Recognition of an Actinomycetota nucleotidyltransferase by a nanobody

The surface that this nanobody covered on its target, a nucleotidyltransferase from Actinomycetota, consisted of several strands and an adjoining loop. The strands offered backbone for hydrogen bonding amid charged and nonpolar side chains, and the loop displayed neighboring tryptophans. All structures and binding effects described here were computed rather than measured, and may be mistaken.

Target sequence: MSRPRRILEPKSVRVSADAGGCPRQVAGHPIDAVRESWLVEDRWWTEAPLRRRYWEVVTDDGRDLVVFRDLEAGGWYRQRA

Starting nanobody sequence: DVQLVESGGGLVHPGGSLRLSCAASGRISRIVDMGWFRQAPGKDREFVAAILWIGGSTYYADSVQGRFTISRDNDKNSVYLQMNSLKPEDTAVYYCAAQAHLPGYGDSPGTVYWGRGTQVTVSS

Predicted complex (target, then binder):
């Protein structure tokens, strides 16, 4: 039986980062490549925009993942496409 | 650098529907979000709806929740606003907006770009 998809909500994820904040592992998988990184002001139209840094990475099992760090609270999340 | 072109505005009776479209073009590295704002005569521009490009999360002003639906077509860099159950208070110029990065600007937050607007008039 297929499970419901909650494809739009980011999920909290464990990320290990180097001293400069660049991610090195996602959910225990080493990162083989960083394709891109960019800054976002989420909800820029509100009184309290949320700053995030996105990373597009490839893990050692060949998966392309998008993760971001919430720059206000410091947590890491995996963005579902 | 980035151009936003709105369409779909017009005159409609109360209770009617309209569908707005907006297409982004130009030198874009990445779209972050797109949305709609509106400005009635003598009032400040106000948020209507937005959709995130990754993940597709949507946001609505309380005044339009349940009546308006925002959607996107990633392949066309386009966003749409389906406006149902229109009321005279929805009368305004509707502006498309997008947060986007240009090539080479990844270290700063994206820039917000604005369209020229399309008139929506809801009247008897």
């Amino acid at each position: 039986m297929s499970r419901p998809r909650r494809i739009l909500e980011p999920k909290s994820v464990r990320v290990s980062a180097d001293a400069g904040g660049c991610p090195r592992q996602v959910a225990g998988h080493p990162i083989d490549a960083v394709r891109e990184s960019w800054l976002v002001e989420d909800r820029w139209w509100t009184e309290a925009p949320l700053r995030r840094r996105y990373w597009e990475v490839v893990t050692d099992d060949g998966r392309d993942l998008v993760v971001f760090r919430d720059l206000e609270a410091g947590g890491w999340y995996r963005q579902r496409a | 650098d980035v151009q936003l072109v709105e369409s779909g505005g017009g005159l409609v009776h109360p209770g009617g529907s309209l569908r707005l479209s907006c297409a982004a073009s130009g030198r874009i590295s990445r779209i972050v979000d797109m949305g709609w704002f509106r400005q009635a005569p003598g009032k400040d521009r106000e948020f209507v709806a937005a959709i995130l490009w990754i993940g597709g999360s949507t946001y609505y002003a309380d005044s339009v929740q349940g009546r308006f639906t925002i959607s996107r077509d990633n392949d066309k860099n386009s966003v749409y606003l389906q406006m149902n159950s229109l009321k005279p208070e929805d009368t305004a110029v509707y502006y498309c907006a997008a947060q986007a990065h240009l090539p080479g600007y990844g270290d700063s937050p994206g820039t917000v770009y604005w369209g020229r607007g399309t008139q929506v008039t809801v009247s008897s």

Numbering runs sequentially along each chain, not by an antibody scheme. Initially, the binder's F37, F47, A50, Y59, A97, Q99, V112 and W114 surrounded target W44 and W45. Binder Q99 and H101 hydrogen-bonded to the target backbone at E41 and L39, respectively. Salt bridges joined binder R30 to target E36 and E56, and binder D107 to target R53. Each mutant was compared with the parent sequence, meaning the best design up to that point.

Y59F/G110K amounted to a downgrade in predicted binding. Binder Y59, in CDR2, had rested against target R43 and W45, while G110, in CDR3, had grazed target L39. The mutant could not be placed reliably on the target, so the cost could not be assigned to the missing hydroxyl or the added lysine. Neither was kept.

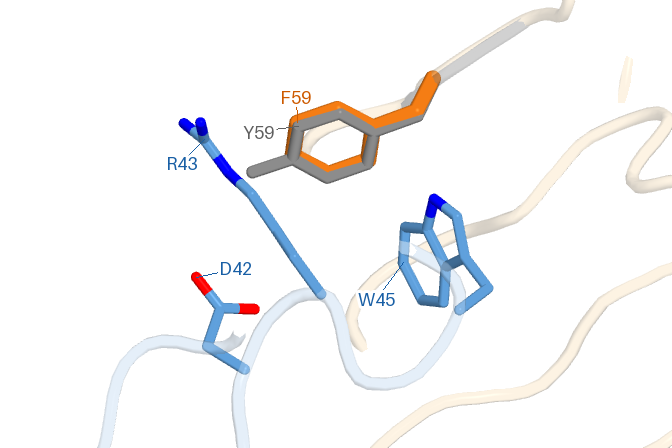
Y59F laid onto the parent pose near target D42, R43 and W45, with the old side chain gray, the new one orange and target residues blue. The close-ups each come from a single predicted structure, whose polar contacts are dashed; the description keeps to bonds found in a majority of the models.

The computed outcome of A50L/Q99H was a greatly destabilized complex, and the pair was dropped. Binder A50 had fitted against target W45, and Q99 had bonded to the backbone of target E41 while touching W44. No dependable pose emerged, but leucine may have crowded the tryptophan, or histidine may have lacked glutamine's reach.

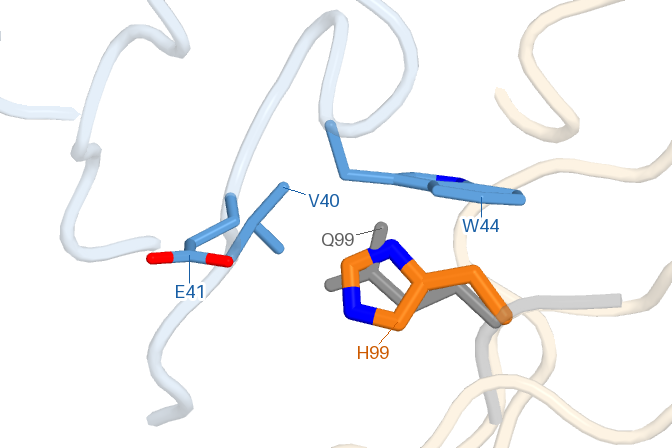
Q99H laid onto the parent pose beside target V40, E41 and W44.

When introduced into this binder, S57I/V112I improved predicted binding. In CDR2, S57 had lacked a steady partner, whereas isoleucine reached target P10. In CDR3, I112 kept valine's contact with target W44, using a slightly larger side chain. Added nonpolar surface at either site could explain the gain, and both mutations entered the parent sequence.

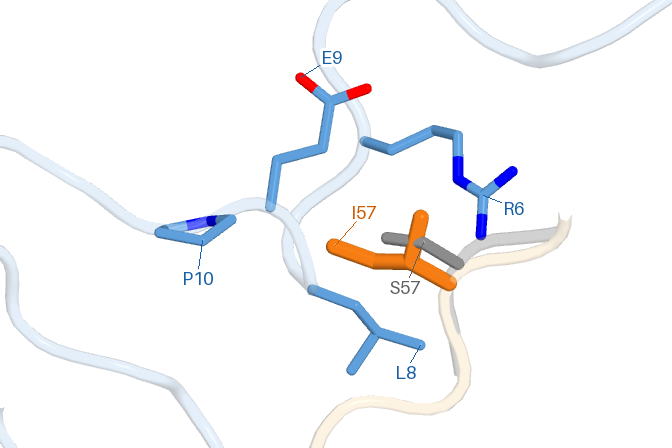
S57I with target R6, L8, E9 and P10.

With I54V/S108I/I112V, modelled binding weakened sharply. Binder I54 had lain against target W38 and Q79, I112 against W44, and S108 just within reach of L39. Shortening both isoleucines may have loosened the fit, although the mutant's placement was too uncertain to show this. The parent sequence stood.

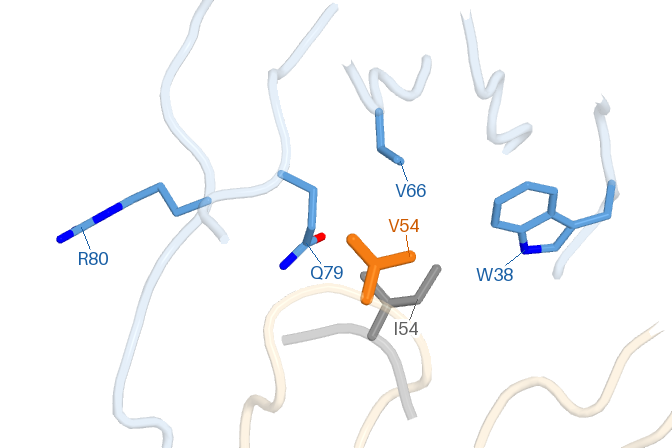
I54V with target W38, V66, Q79 and R80.

G55L/G56I was a severe downgrade to expected binding and was discarded. In CDR2, G55 had skimmed target L8, Q79, R80 and A81, and G56 had made no lasting contact. The mutant had no trustworthy pose. Glycine allows tight turns and close approach, either of which bulky side chains might have prevented.

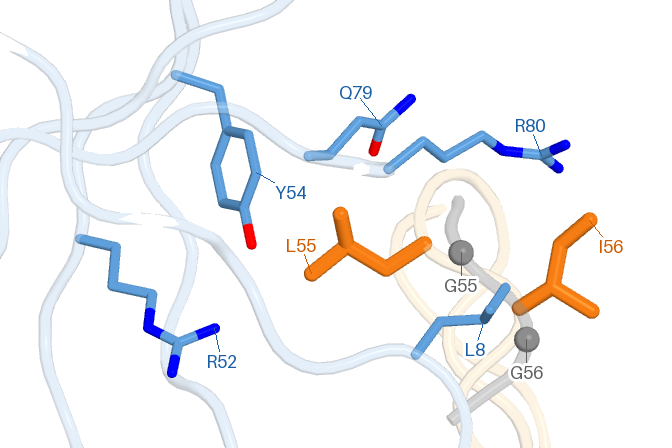
G55L/G56I with target L8, R52, Y54, Q79 and R80.

The predicted outcome of T58D/Y105Q/G106Q was a more stable complex. None of the original residues had engaged the target steadily. Afterward, binder D58 brushed target R3 and Q105 remained free, but Q106, in CDR3, hydrogen-bonded to target E36, lay against W38 and paired backbone to backbone with L39. This attachment to the strand was the likeliest source of the gain, though it was not tested alone. All three mutations were carried forward.

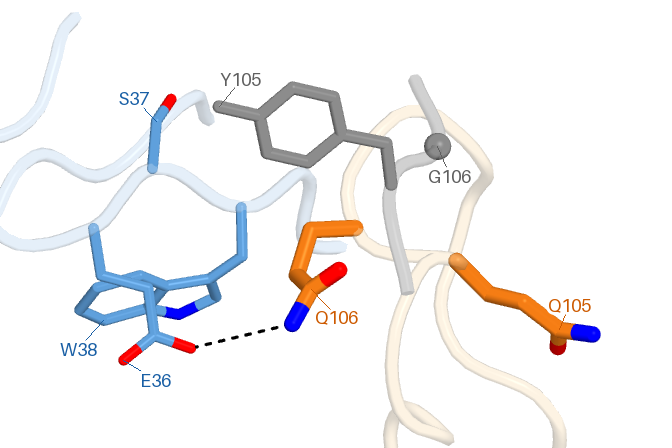
Y105Q/G106Q near target E36, S37 and W38, with the old binder laid onto the new pose.

Once introduced, A50W/H101L/P109W greatly impaired computed binding and was set aside. Binder W50 reached target W44 as well as W45, and W109 added target V40 and R51 to proline's partners, L39 and E41. However, binder L101 kept target W38 while losing histidine's bond to the L39 backbone. Binder D33 and Q99 also lost their hydrogen bonds, A97 left target W44, and D33 approached the like-charged target D42. The added bulk apparently did not repay the lost polar fit.

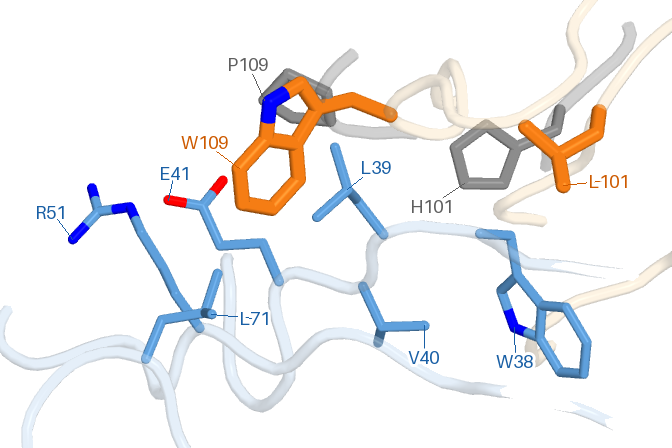
H101L/P109W with target W38, L39, V40, E41, R51 and L71.

With L52A/P109S/I112G, predicted binding fell steeply, and the parent sequence was retained. Binder L52 had only grazed target D42, but P109 had covered target L39 and E41, and I112 had met W44. The mutant settled into no credible arrangement, plausibly because so much nonpolar surface had been removed.

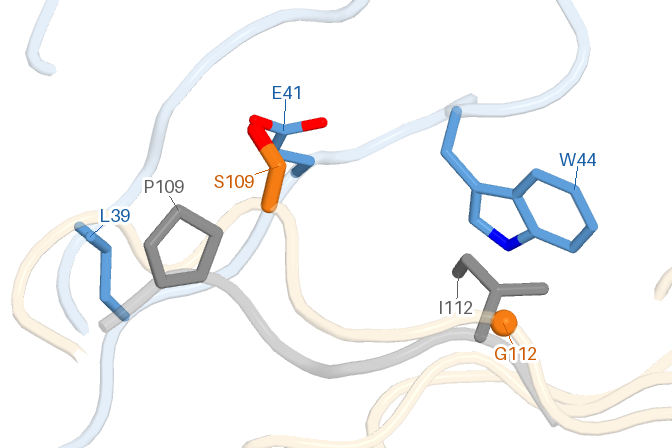
P109S/I112G laid onto the parent pose beside target L39, E41 and W44.

R30M/A50I counted as a major downgrade to modelled binding and was not adopted. In CDR1, methionine preserved arginine's contact with target W38 but could not form its salt bridges to E36 and E56. Binder I50 touched target W44 in addition to W45, and further contacts appeared elsewhere. The lost charge pairing was the most visible liability, although strain around I50 remained possible.

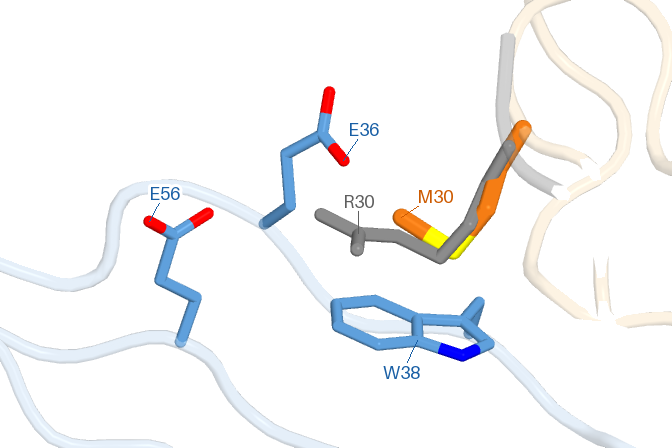
R30M with target E36, W38 and E56.

For R30Y/I54Q/A97F, the computed outcome was a much less stable complex, and the mutant was abandoned. Tyrosine removed the charge facing target E36 and E56, glutamine put a polar group where isoleucine had met target W38 and Q79, and phenylalanine enlarged a small CDR3 residue beside target W44. Without a reliable structure, any of these could have been responsible.

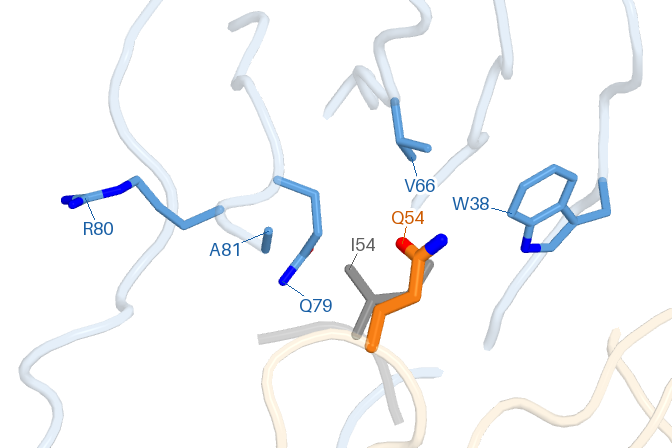
I54Q with target W38, V66, Q79, R80 and A81.

In this binder, G55F/I57L/G110Q strongly impaired predicted binding and went no further. Binder F55 lay against target Y54, V66 and Q79, and Q110 against E41, where the glycines had made only glancing contacts. Meanwhile, binder L57 kept target L8 but lost P10, binder I54 lost target Q79, and binder H101 lost target W38. The new ring may have displaced its neighbor I54.

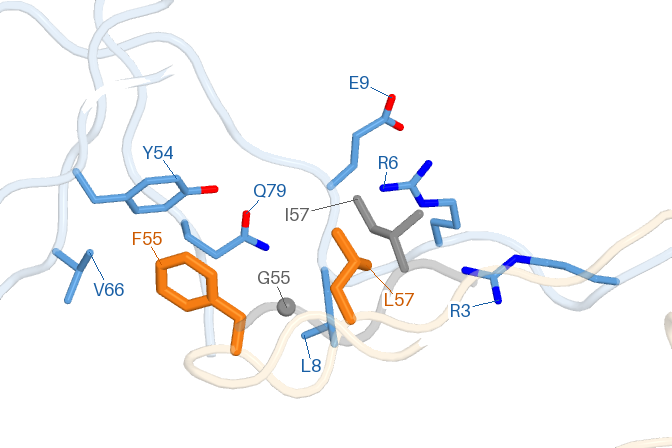
G55F/I57L with target R3, R6, L8, E9, Y54, V66 and Q79.

With R30N/G55A, expected binding weakened greatly, so neither mutation was kept. Binder N30 formed no salt bridges and scarcely reached target W38. Binder A55 met target Q79 as I54 again lost it. This suggested that even a methyl group could compete for that space, though the missing arginine might alone have explained the result.

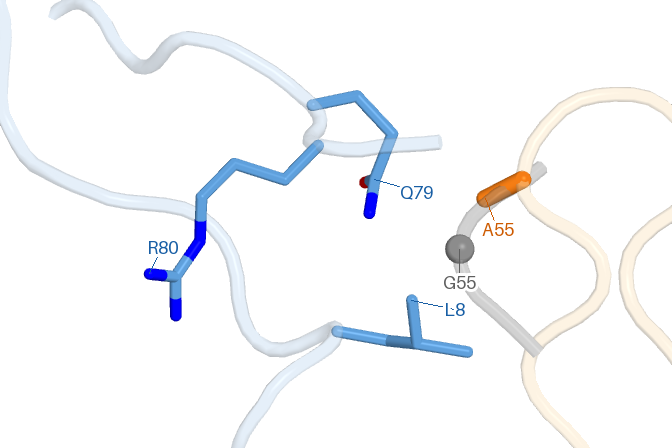
G55A with target L8, Q79 and R80.

V32I/Y59S represented a downgrade to computed binding and was dropped. In CDR1, I32 touched target V40 as valine had. Binder S59, however, gave up tyrosine's contact with target R43 and hardly reached W45, making the missing ring the likelier cause. Binder R30 also lost its bridge to target E56, and binder D33 drew near target D42.

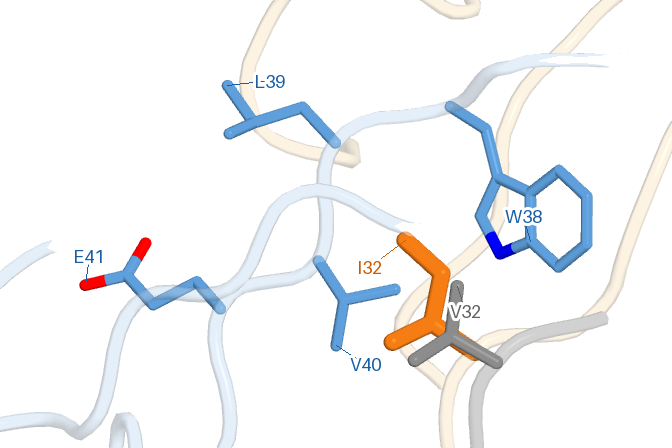
V32I with target W38, L39, V40 and E41.

The modelled outcome of D33Q/S108I was a stabilized complex. In CDR1, D33 had hydrogen-bonded to target W44, whereas Q33 bonded to D42 and rested on W45. Binder L52 and Y59 also engaged target D42, the latter through a hydrogen bond, and binder I54 exchanged target W38 for target Y54. Binder I108, like serine, only skimmed target L39. Removing a negative charge near D42 therefore seemed the better explanation, and both mutations joined the parent sequence.

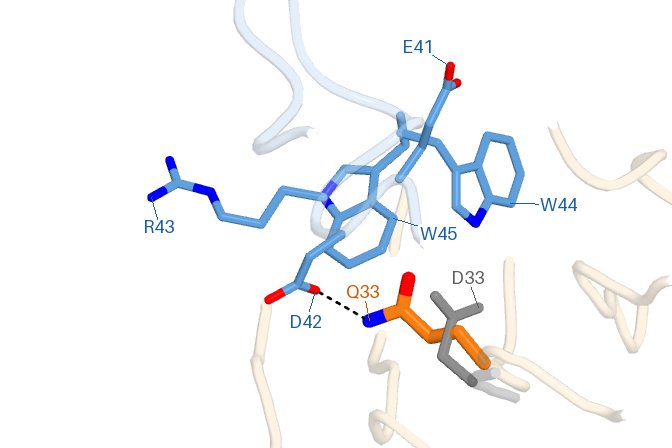
D33Q with target E41, D42, R43, W44 and W45.

When introduced together, Q99Y/I112V impaired predicted binding and was not retained. Binder Y99 preserved glutamine's interactions with target E41 and W44, and V112 still met W44. Binder P109 lost target L39, while Q33 gained a hydrogen bond to target W44. These contacts did not clearly explain the decline.

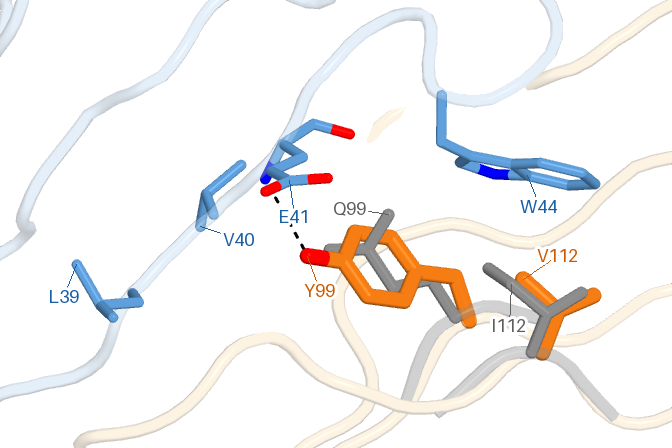
Q99Y/I112V with target L39, V40, E41 and W44.

With Q33F/Y59N, computed binding became far weaker, and the parent sequence stayed. Binder F33 touched target W44 and W45, but N59 lost target R43 and nearly lost W45. Neither residue hydrogen-bonded to target D42 as its predecessor had, which probably left that carboxylate poorly satisfied.

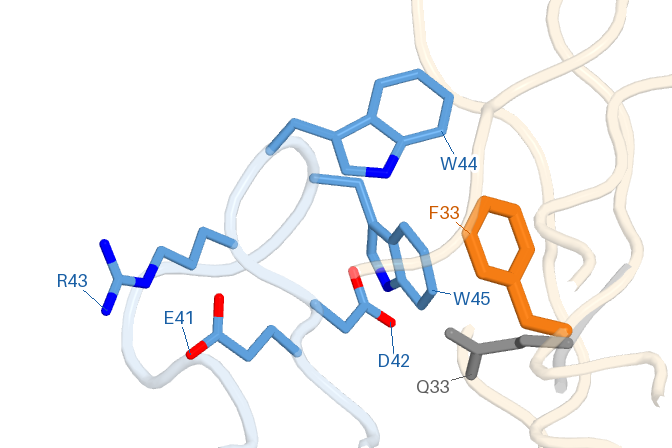
Q33F with target E41, D42, R43, W44 and W45.

I54W/I57A proved a downgrade to predicted binding and was left out. Binder W54 kept isoleucine's contacts with target Y54, V66 and Q79 and added A81. Binder residue 57 merely brushed target R6 both before and after. The contacts offered no clear reason for the loss.

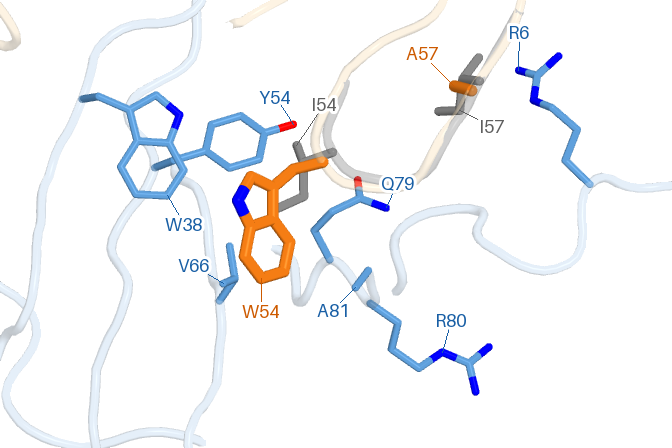
I54W/I57A with target R6, W38, Y54, V66, Q79, R80 and A81.

The best design overall carried D33Q/S57I/T58D/Y105Q/G106Q/S108I/V112I. It was predicted to bind far better than the starting nanobody, and its interface was modelled with confidence.

Final sequence: DVQLVESGGGLVHPGGSLRLSCAASGRISRIVQMGWFRQAPGKDREFVAAILWIGGIDYYADSVQGRFTISRDNDKNSVYLQMNSLKPEDTAVYYCAAQAHLPGQQDIPGTIYWGRGTQVTVSS

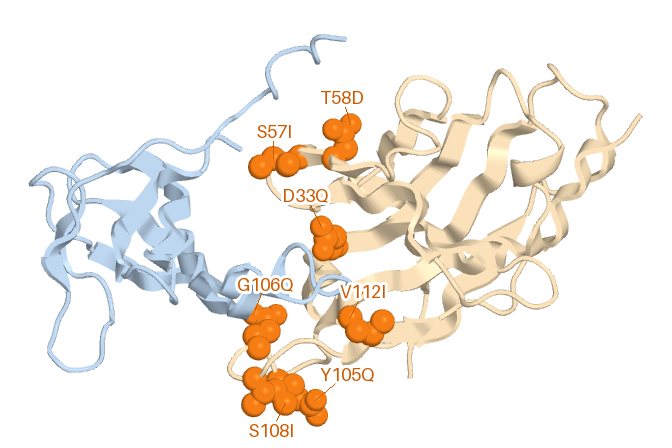
The whole final complex, with the target pale blue, the binder pale orange and side chains that differ from the start as orange spheres.

The predictions favored a binder that enclosed target W44 and W45 with aromatic F37, F47, Y59 and W114, aliphatic I112, and small A50 and A97. Around this core, they favored neutral hydrogen-bond donors at binder positions 33 and 59 facing target D42, and binder Q99, H101 and Q106 bonded to the target's strand backbone. Binder R30 and D107 supplied complementary charges for target E36 and R53, while binder V32, I54 and P109 provided moderately sized nonpolar contacts.

They disfavored mutants that replaced binder R30 or Y59, enlarged A50 or G55, shortened I112, or traded hydrogen bonds for bulk. Because every mutant combined mutations, these preferences remained inferences, but additional contacts repeatedly failed to improve predicted binding when established ones were lost.